A binder for this VOC family protein from Bdellovibrio has to cover a chemically mixed site, where helices, strands and a proline-rich loop place nonpolar surface beside charges of both signs. The problem is to bury the former without stranding the latter. None of these binders has been made or assayed; their structures and binding effects are all computed.

Target sequence: MDFIGHISFSVSDFQKSLAFYDAVLGELGHQRMYTAASGAGWGRSVGREFFEIKKRVEKASAPSEGFHLAFHANKKEEVHRFYEQALKHGGRDNGAPGPRPDYGTDYYAAFVIDPDGYELEVKLFV

Starting nanobody: QVQLVETGGGLVQAGGSLRLSCAASGSISSVDGFGWFRQAPGKEREFVATIFVSDDDPYYADSVKGRFTISRDNGKNMVYLQMHSLKPEDTAIYYCAATRPRGRGSRSSKYYWGQGTQVTVSS

A model of the two together, with the target as the first chain:
């Protein structure tokens, strides 16, 4: 049983964020499970979405500095593909794929910023 | 803290080669790795290559794979970017970067930056 049920982000450009999260979460084996007029969700099965976006009428505002969401990967190649897809779909670099010894000798991660300024990580224990 | 000084930029014809050097000094033992970024006029700074001290396994942007090689000389605290088969699209200011260890919690800035060196590829 997962400890956190789901997380939801407000987004400014719904179509751009749909494409972004399809690409990056797809590399981690997660699919878009529903799409509504003002929201969408990704996960393993319908009704078990762990990540959602919601369209705003006004421009979305990312949380204050310090907010961070990390996704799990199963192998280094997923970390690499997540990072490349993020850069191709309107994201920005926030830390290239590689080990992070300060977190642990087995910690391998990449960091990106999504189109609205949300800080994301993808990580794996190698 | 960490100082990074780039050298080796210049003017080169398309198809040519250049080798950029980055001298690192200061608290170098505390960084996780090194990298190169570039910024063309009117564009955002973009990732080029990185090499981390703990696994010594370089990672490259798709646009430079097979043409550029990042390497380190630990004895001289030097980082290099060997560039081959240069294209006009490679024209940019190239910045050496050192990866700061990330603490718990998130911060936007996580690199030490050099001042940059100009690379111009003429057609």
């Amino acid at each position: 049983m997962d400890f956190i049920g789901h997380i939801s982000f407000s987004v400014s450009d719904f179509q751009k964020s749909l494409a972004f999260y399809d690409a990056v979460l797809g590399e981690l084996g997660h699919q878009r499970m529903y799409t509504a007029a003002s929201g969408a969700g990704w996960g393993r099965s319908v009704g078990r979405e762990f990540f959602e976006i919601k369209k705003r009428v006004e421009k979305a505002s990312a949380p204050s500095e310090g907010f961070h969401l990390a996704f799990h990967a199963n192998k280094k190649e997923e970390v690499h593909r997540f990072y490349e897809q993020a850069l191709k779909h309107g994201g920005r670099d926030n830390g290239a794929p590689g080990p992070r010894p300060d977190y642990g000798t087995d910690y391998y991660a990449a960091f990106v910023i999504d189109p609205d300024g949300y800080e994301l990580e993808v990580k794996l224990f190698v | 803290q960490v100082q990074l000084v780039e050298t080796g930029g210049g003017l080169v014809q398309a198809g040519g080669s250049l080798r950029l050097s980055c001298a690192a000094s200061g608290s170098i033992s505390s960084v996780d790795g090194f990298g190169w970024f570039r910024q063309a006029p009117g564009k955002e700074r973009e990732f080029v290559a990185t090499i981390f001290v703990s696994d010594d396994d370089p990672y490259y942007a798709d646009s430079v794979k097979g043409r550029f090689t990042i390497s380190r000389d630990n004895g001289k605290n030097m980082v290099y970017l060997q560039m081959h088969s240069l294209k006009p699209e490679d024209t940019a200011i190239y910045y050496c970067a050192a990866t700061r260890p990330r603490g718990r919690g998130s911060r936007s800035s996580k690199y030490y930056w050099g001042q940059g060196t100009q690379v111009t590829v003429s057609s």

Numbering runs sequentially along each chain, not by an antibody scheme. Mutations are always in the nanobody, and each step is compared with the parent, the best design so far.

Step 1. In CDR1, D32 lies near a like charge, target D102, while V53 in CDR2 and T99 in CDR3 have no lasting contacts. What do D32Y, V53T and T99E do?

Prediction: The variant scores far above the start and becomes the parent. Y32 lies against target R100, P101 and D102, hydrogen bonding to D102, and E99 forms a salt bridge with target R100. T53 makes no steady contact. Relieved repulsion and new pairing probably outweigh binder R102's new proximity to target R100.

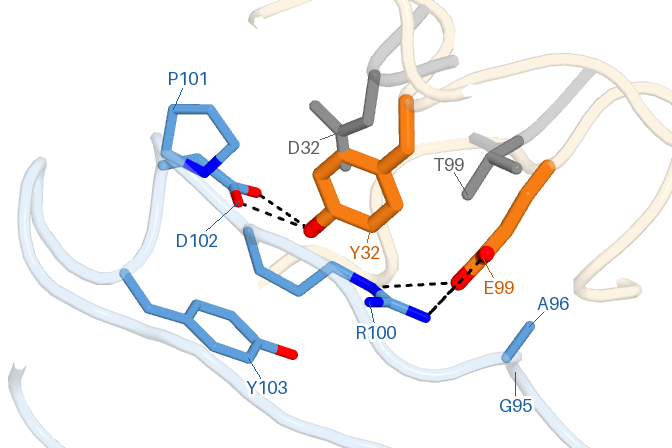
D32Y and T99E near target R100, P101 and D102, with old side chains gray, new ones orange and target residues blue. The close-ups each come from a single predicted structure, whose polar contacts are dashed; the text counts only contacts that most of the models share.

Step 2. In CDR2, F52 covers the target loop from P97 to R100, and Y59 meets target H80, Y83 and P97 while hydrogen bonding to E84. R104 in CDR3 grazes target Y103. How do F52R, Y59S and R104N fare?

Prediction: They score far below the parent, with no reliable placement on the target. Removing two well-packed rings is a plausible cause.

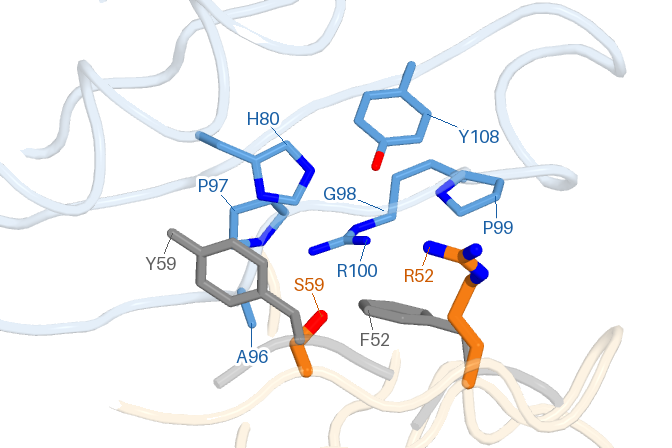
F52R and Y59S with target H80 and P97 to R100.

Step 3. Y32 rests on target R100 to D102, Y59 spans the target's H80 helix and P97, and G103 in CDR3 has no steady partner. What follows from Y32R, Y59R and G103Q?

Prediction: This design lands far below the parent, and its binding mode is unresolved. Flexible, charged arginines may be poor substitutes for flat rings against prolines.

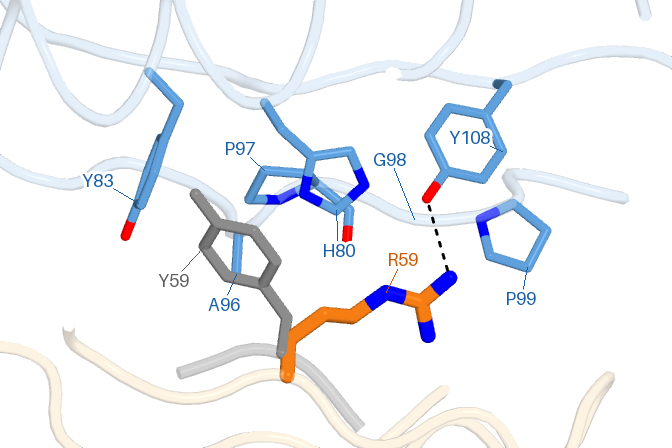
Y59R with target H80, Y83 and P97.

Step 4. Y59 lies on that same helix. In CDR3, P101 brushes target D102 and R107 pairs with target E65. What is the effect of Y59G, P101F and R107W?

Prediction: The result scores below the parent. F101 meets target P101 and D102, W107 meets target H68 and Y103, and the CDR3 backbone gains hydrogen bonds to target D102. These apparently cannot repay the lost salt bridge and the packing that G59 gives up.

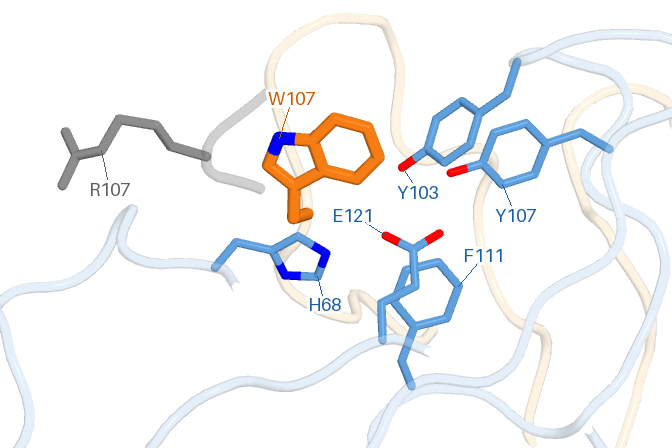
R107W with target H68 and Y103, the parent superposed on the variant.

Step 5. Y59 hydrogen bonds to target E84, whereas S109 in CDR3 has no regular contact. Where do Y59F and S109V leave the design?

Prediction: It scores above the parent and replaces it. F59 fits against target H80, Y83, E84 and P97, so the hydroxyl appears dispensable. V109 rests on target N94 and makes a backbone hydrogen bond to it, perhaps helped by valine's preference for an extended backbone. Binder G103 and R104 gain hydrogen bonds to target Y103, while framework D62 loses its salt bridge to target K88. Neither mutation can be credited alone.

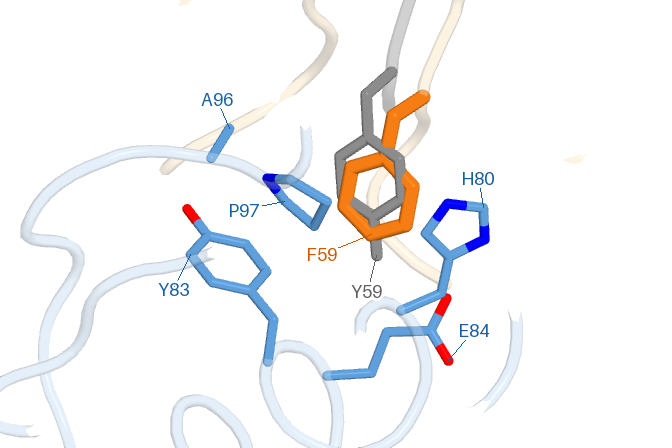
Y59F with target H80, Y83, E84 and P97.

Step 6. F52 covers target A96 to R100, S108 in CDR3 hydrogen bonds to target E119, and V109 holds target N94. What happens with F52R, S108G and V109T?

Prediction: The score falls far below the parent's, and no convincing complex emerges. Arginine at 52 would bring positive charge toward target R100, while glycine removes a hydroxyl and may loosen CDR3.

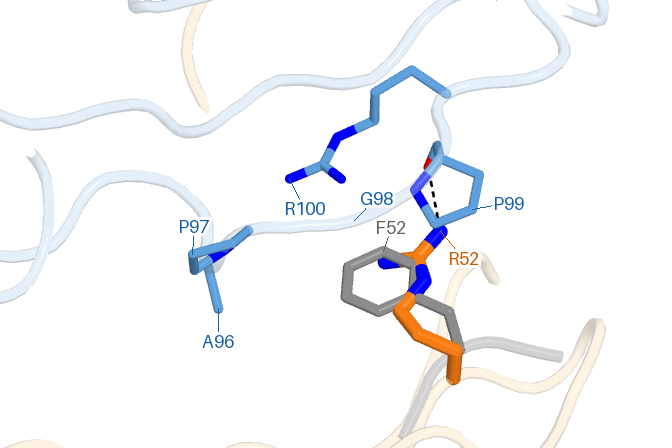
F52R with the target loop from A96 to R100.

Step 7. Y32 and S108 hydrogen bond to target D102 and E119 respectively, and F59 sits by target Y83. How do Y32N, F59I and S108Y compare?

Prediction: They score far below the parent. The nanobody docks differently, with N32 at target S38, I59 at target F14, Q15 and L18, and Y108 unengaged. Changing three contact points at once probably undermines the original fit.

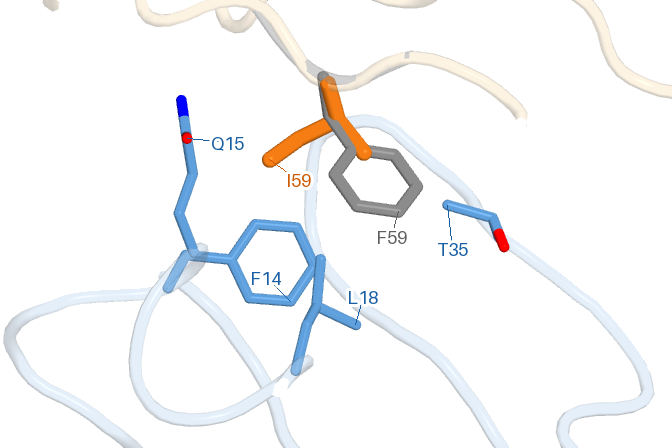
F59I with target F14, Q15 and L18, the parent superposed on the variant.

Step 8. F59 meets target H80, Y83, E84 and P97. In CDR3, E99 pairs with target R100 and S106 touches target H68. What comes of F59L, E99W and S106Y?

Prediction: The binder shifts and scores far below the parent. L59 keeps only target H80 and P97, W99 merely skims R100, and binder F47 and T50 leave target A96. Y106 reaches target E65 and Y103, but that seemingly cannot offset thinner packing and a lost charge pair.

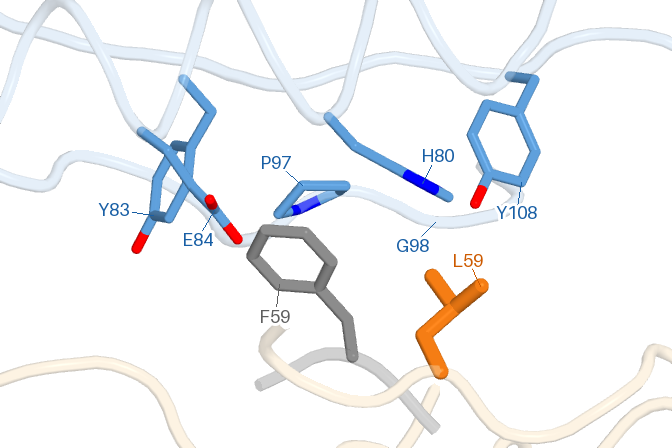
F59L with target H80, Y83, E84 and P97.

Step 9. R107 now only grazes target E65, N94 and E119, and S108 hydrogen bonds to E119. What do R107T and S108K bring?

Prediction: The pair scores above the parent and is carried forward. T107 settles against target G66 and H68, hydrogen bonding to E119 and, through its backbone, to N94. K108 lies along target E65 and forms a salt bridge with E119. V109 adds target G95, though binder G103 and R104 release target Y103. Moving the positive charge one position along seems to suit this acidic patch, leaving a compact residue to fit beside it.

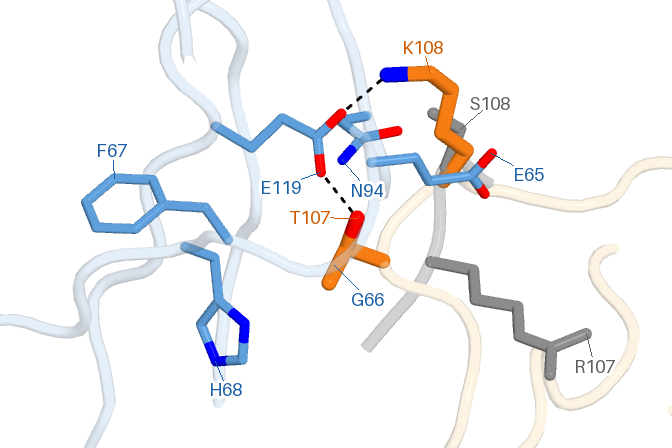
R107T and S108K with target E65, H68, N94 and E119.

Step 10. F52 covers target P97 to R100, D55 in CDR2 touches target P99, and F59 lies against the helix. What is expected of F52R, D55N and F59Y?

Prediction: Together they score far below the parent. R52 hydrogen bonds to the backbone of target P97 but sits near the like charge of R100. N55 disengages, Y59 misses target H80, and framework F37 and F47 lose their earlier packing. Since earlier parents carry Y59, F52R is the stronger suspect.

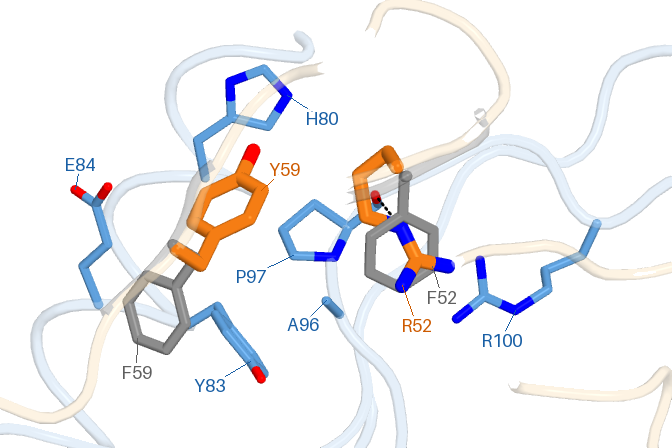
F59Y and F52R with target Y83, P97 and R100, the parent superposed on the variant.

Step 11. Y32 hydrogen bonds to target D102. In CDR3, R102 bonds to the backbone of target N94 and rests on F111, while S106 brushes target E65. How do Y32F, R102G and S106G perform?

Prediction: Their score is far below the parent's. F32 retains target P101 and D102 but cannot make the side-chain hydrogen bond. Both glycines find backbone bonds, yet T107 and V109 lose theirs to target N94, suggesting that a more flexible CDR3 slips out of register.

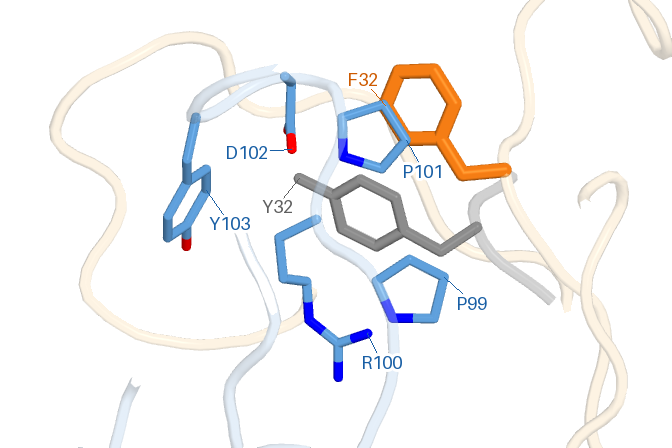
Y32F with target R100, P101 and D102.

Step 12. Binder R102 and V109 both hold target N94, and Y111 in CDR3 hydrogen bonds to target D93. What results from R102G, V109E and Y111M?

Prediction: The design adopts another orientation and scores far below the parent. E109 forms salt bridges with target K54 and R56, M111 touches target A37, and G102 has no stable partner. The lost bonds to the D93–N94 strand likely matter more than the new charge pairs.

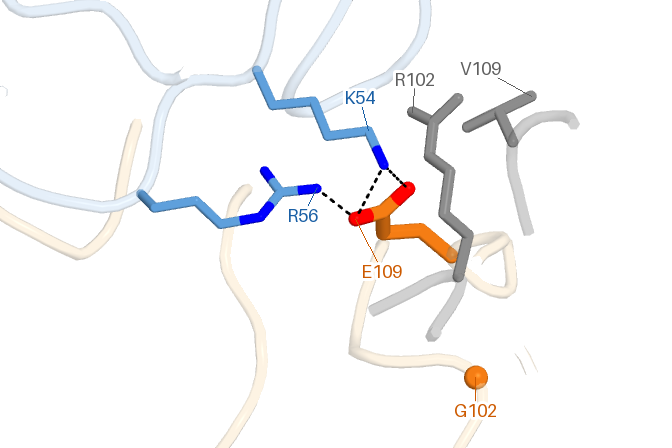
V109E and R102G with target K54 and R56, the parent superposed on the variant.

Step 13. Y32 lies over target P101, and F59 over target Y83 and P97. What do Y32L and F59L change?

Prediction: The double mutant comes in far below the parent. L32 turns up at target S38 and L59 at target Q15 and L18, away from their former patches. Hydrophobicity alone appears insufficient at one or both positions.

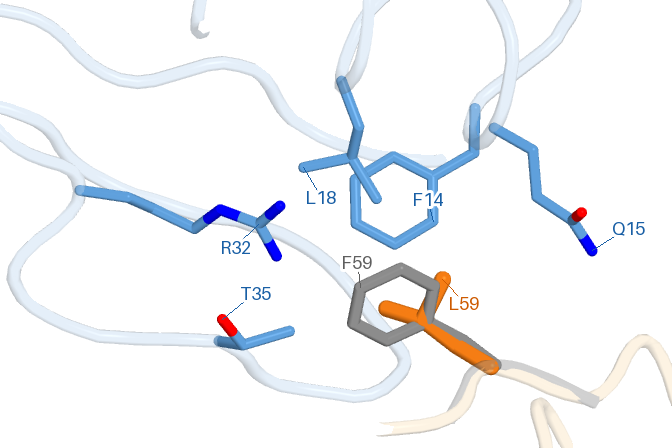
F59L with target F14, Q15 and L18, the parent superposed on the variant.

Step 14. Y32 contacts target R100 to D102, D55 touches target P99, and F59 joins the helix to P97. Where do Y32I, D55F and F59A place the design?

Prediction: It scores far below the parent. I32 keeps only target P101, F55 finds no steady partner, and A59 scarcely reaches target H80 and P97. Added CDR3 contacts with target D102 and Y103 apparently cannot replace the lost coverage.

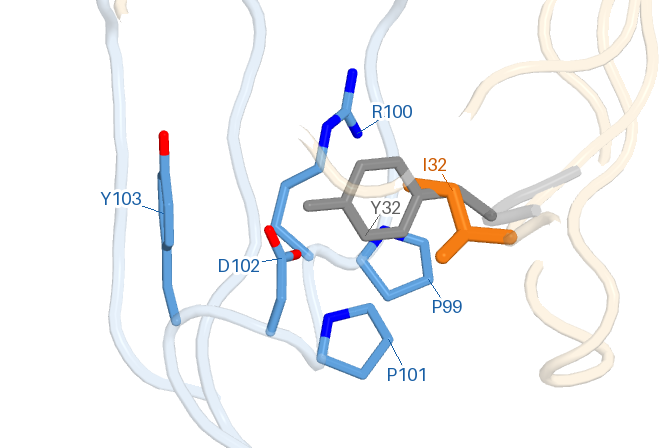
Y32I with target R100, P101 and D102.

Step 15. F52 lies along target P97 to R100, and T107 fits against target G66 and H68, bonding to N94 and E119. What follows from F52L and T107K?

Prediction: No dependable pose is found, and the variant scores far below the parent. Leucine offers the loop less flat surface, and lysine may be too long to reproduce threonine's close fit.

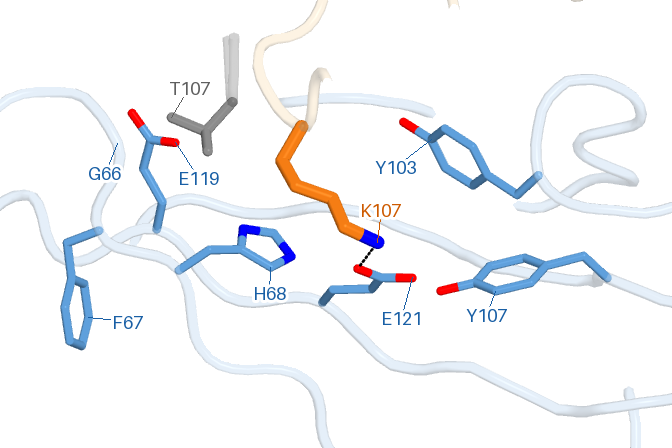
T107K with target G66, H68 and E119.

Step 16. F52 covers the same loop, while K108 lies by target E65 and pairs with E119. How do F52N and K108E fare?

Prediction: Far below the parent is where they score, with the placement uncertain. Asparagine puts a small polar group against prolines, and the charge reversal would face two target glutamates; either could be responsible.

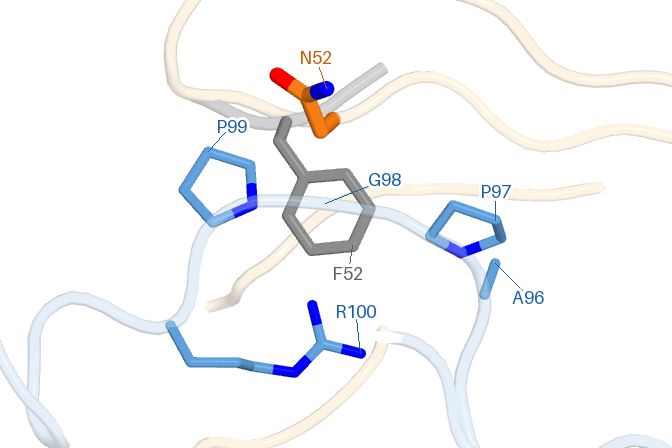
F52N with the target loop from A96 to R100.

Step 17. Y32 bonds to target D102, F59 rests on the helix and P97, and R102 contacts target N94 and F111. What do Y32R, F59M and R102N do?

Prediction: This combination scores far below the parent. R32 forms a salt bridge with target D102 but approaches R100, and M59 keeps all of phenylalanine's partners. N102 turns to target D102 and Y103, while T107 and V109 lose their backbone bonds to target N94. That loss, also seen in step 11, suggests binder R102 helps position CDR3.

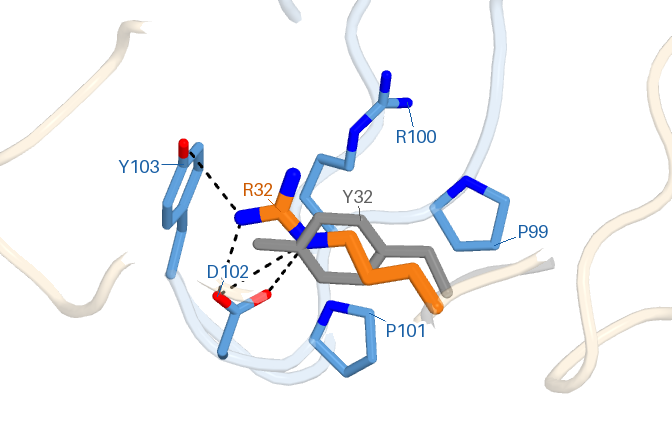
Y32R with target R100, D102 and Y103.

The best design is the parent from step 9, which carries D32Y, V53T, Y59F, T99E, R107T, S108K and S109V. It scores far above the start, with a confidently predicted interface.

Final sequence: QVQLVETGGGLVQAGGSLRLSCAASGSISSVYGFGWFRQAPGKEREFVATIFTSDDDPFYADSVKGRFTISRDNGKNMVYLQMHSLKPEDTAIYYCAAERPRGRGSTKVKYYWGQGTQVTVSS

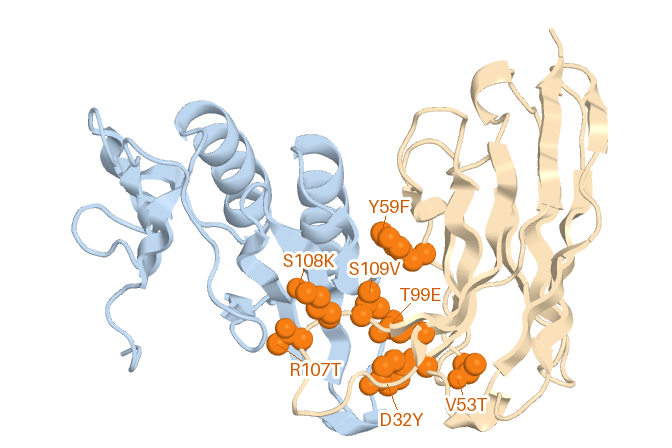
The final complex, with the target pale blue, the binder pale orange and side chains that differ from the start as orange spheres.

The predictions favor three aromatic anchors on the binder: tyrosine at 32 to cover target P101 and hydrogen bond to D102, phenylalanine at 52 along target P97 to R100, and phenylalanine at 59 against target H80, Y83, E84 and P97, where tyrosine also serves. Framework F37 and F47 extend the packing to target D93, Y83 and A96.

In CDR3, they favor an acid at 99 for target R100, and a compact hydroxyl residue at 107 followed by lysine at 108 for target E119 and E65. Binder R102, T107 and V109 hold target N94, with Y111 bonding to target D93.

They disfavor smaller or charged replacements for the rings, an acid at 32 or 108, and removal of the arginine at 102. Every step combines mutations, so these preferences are inferences, and new contacts elsewhere do not rescue designs that give up the anchors.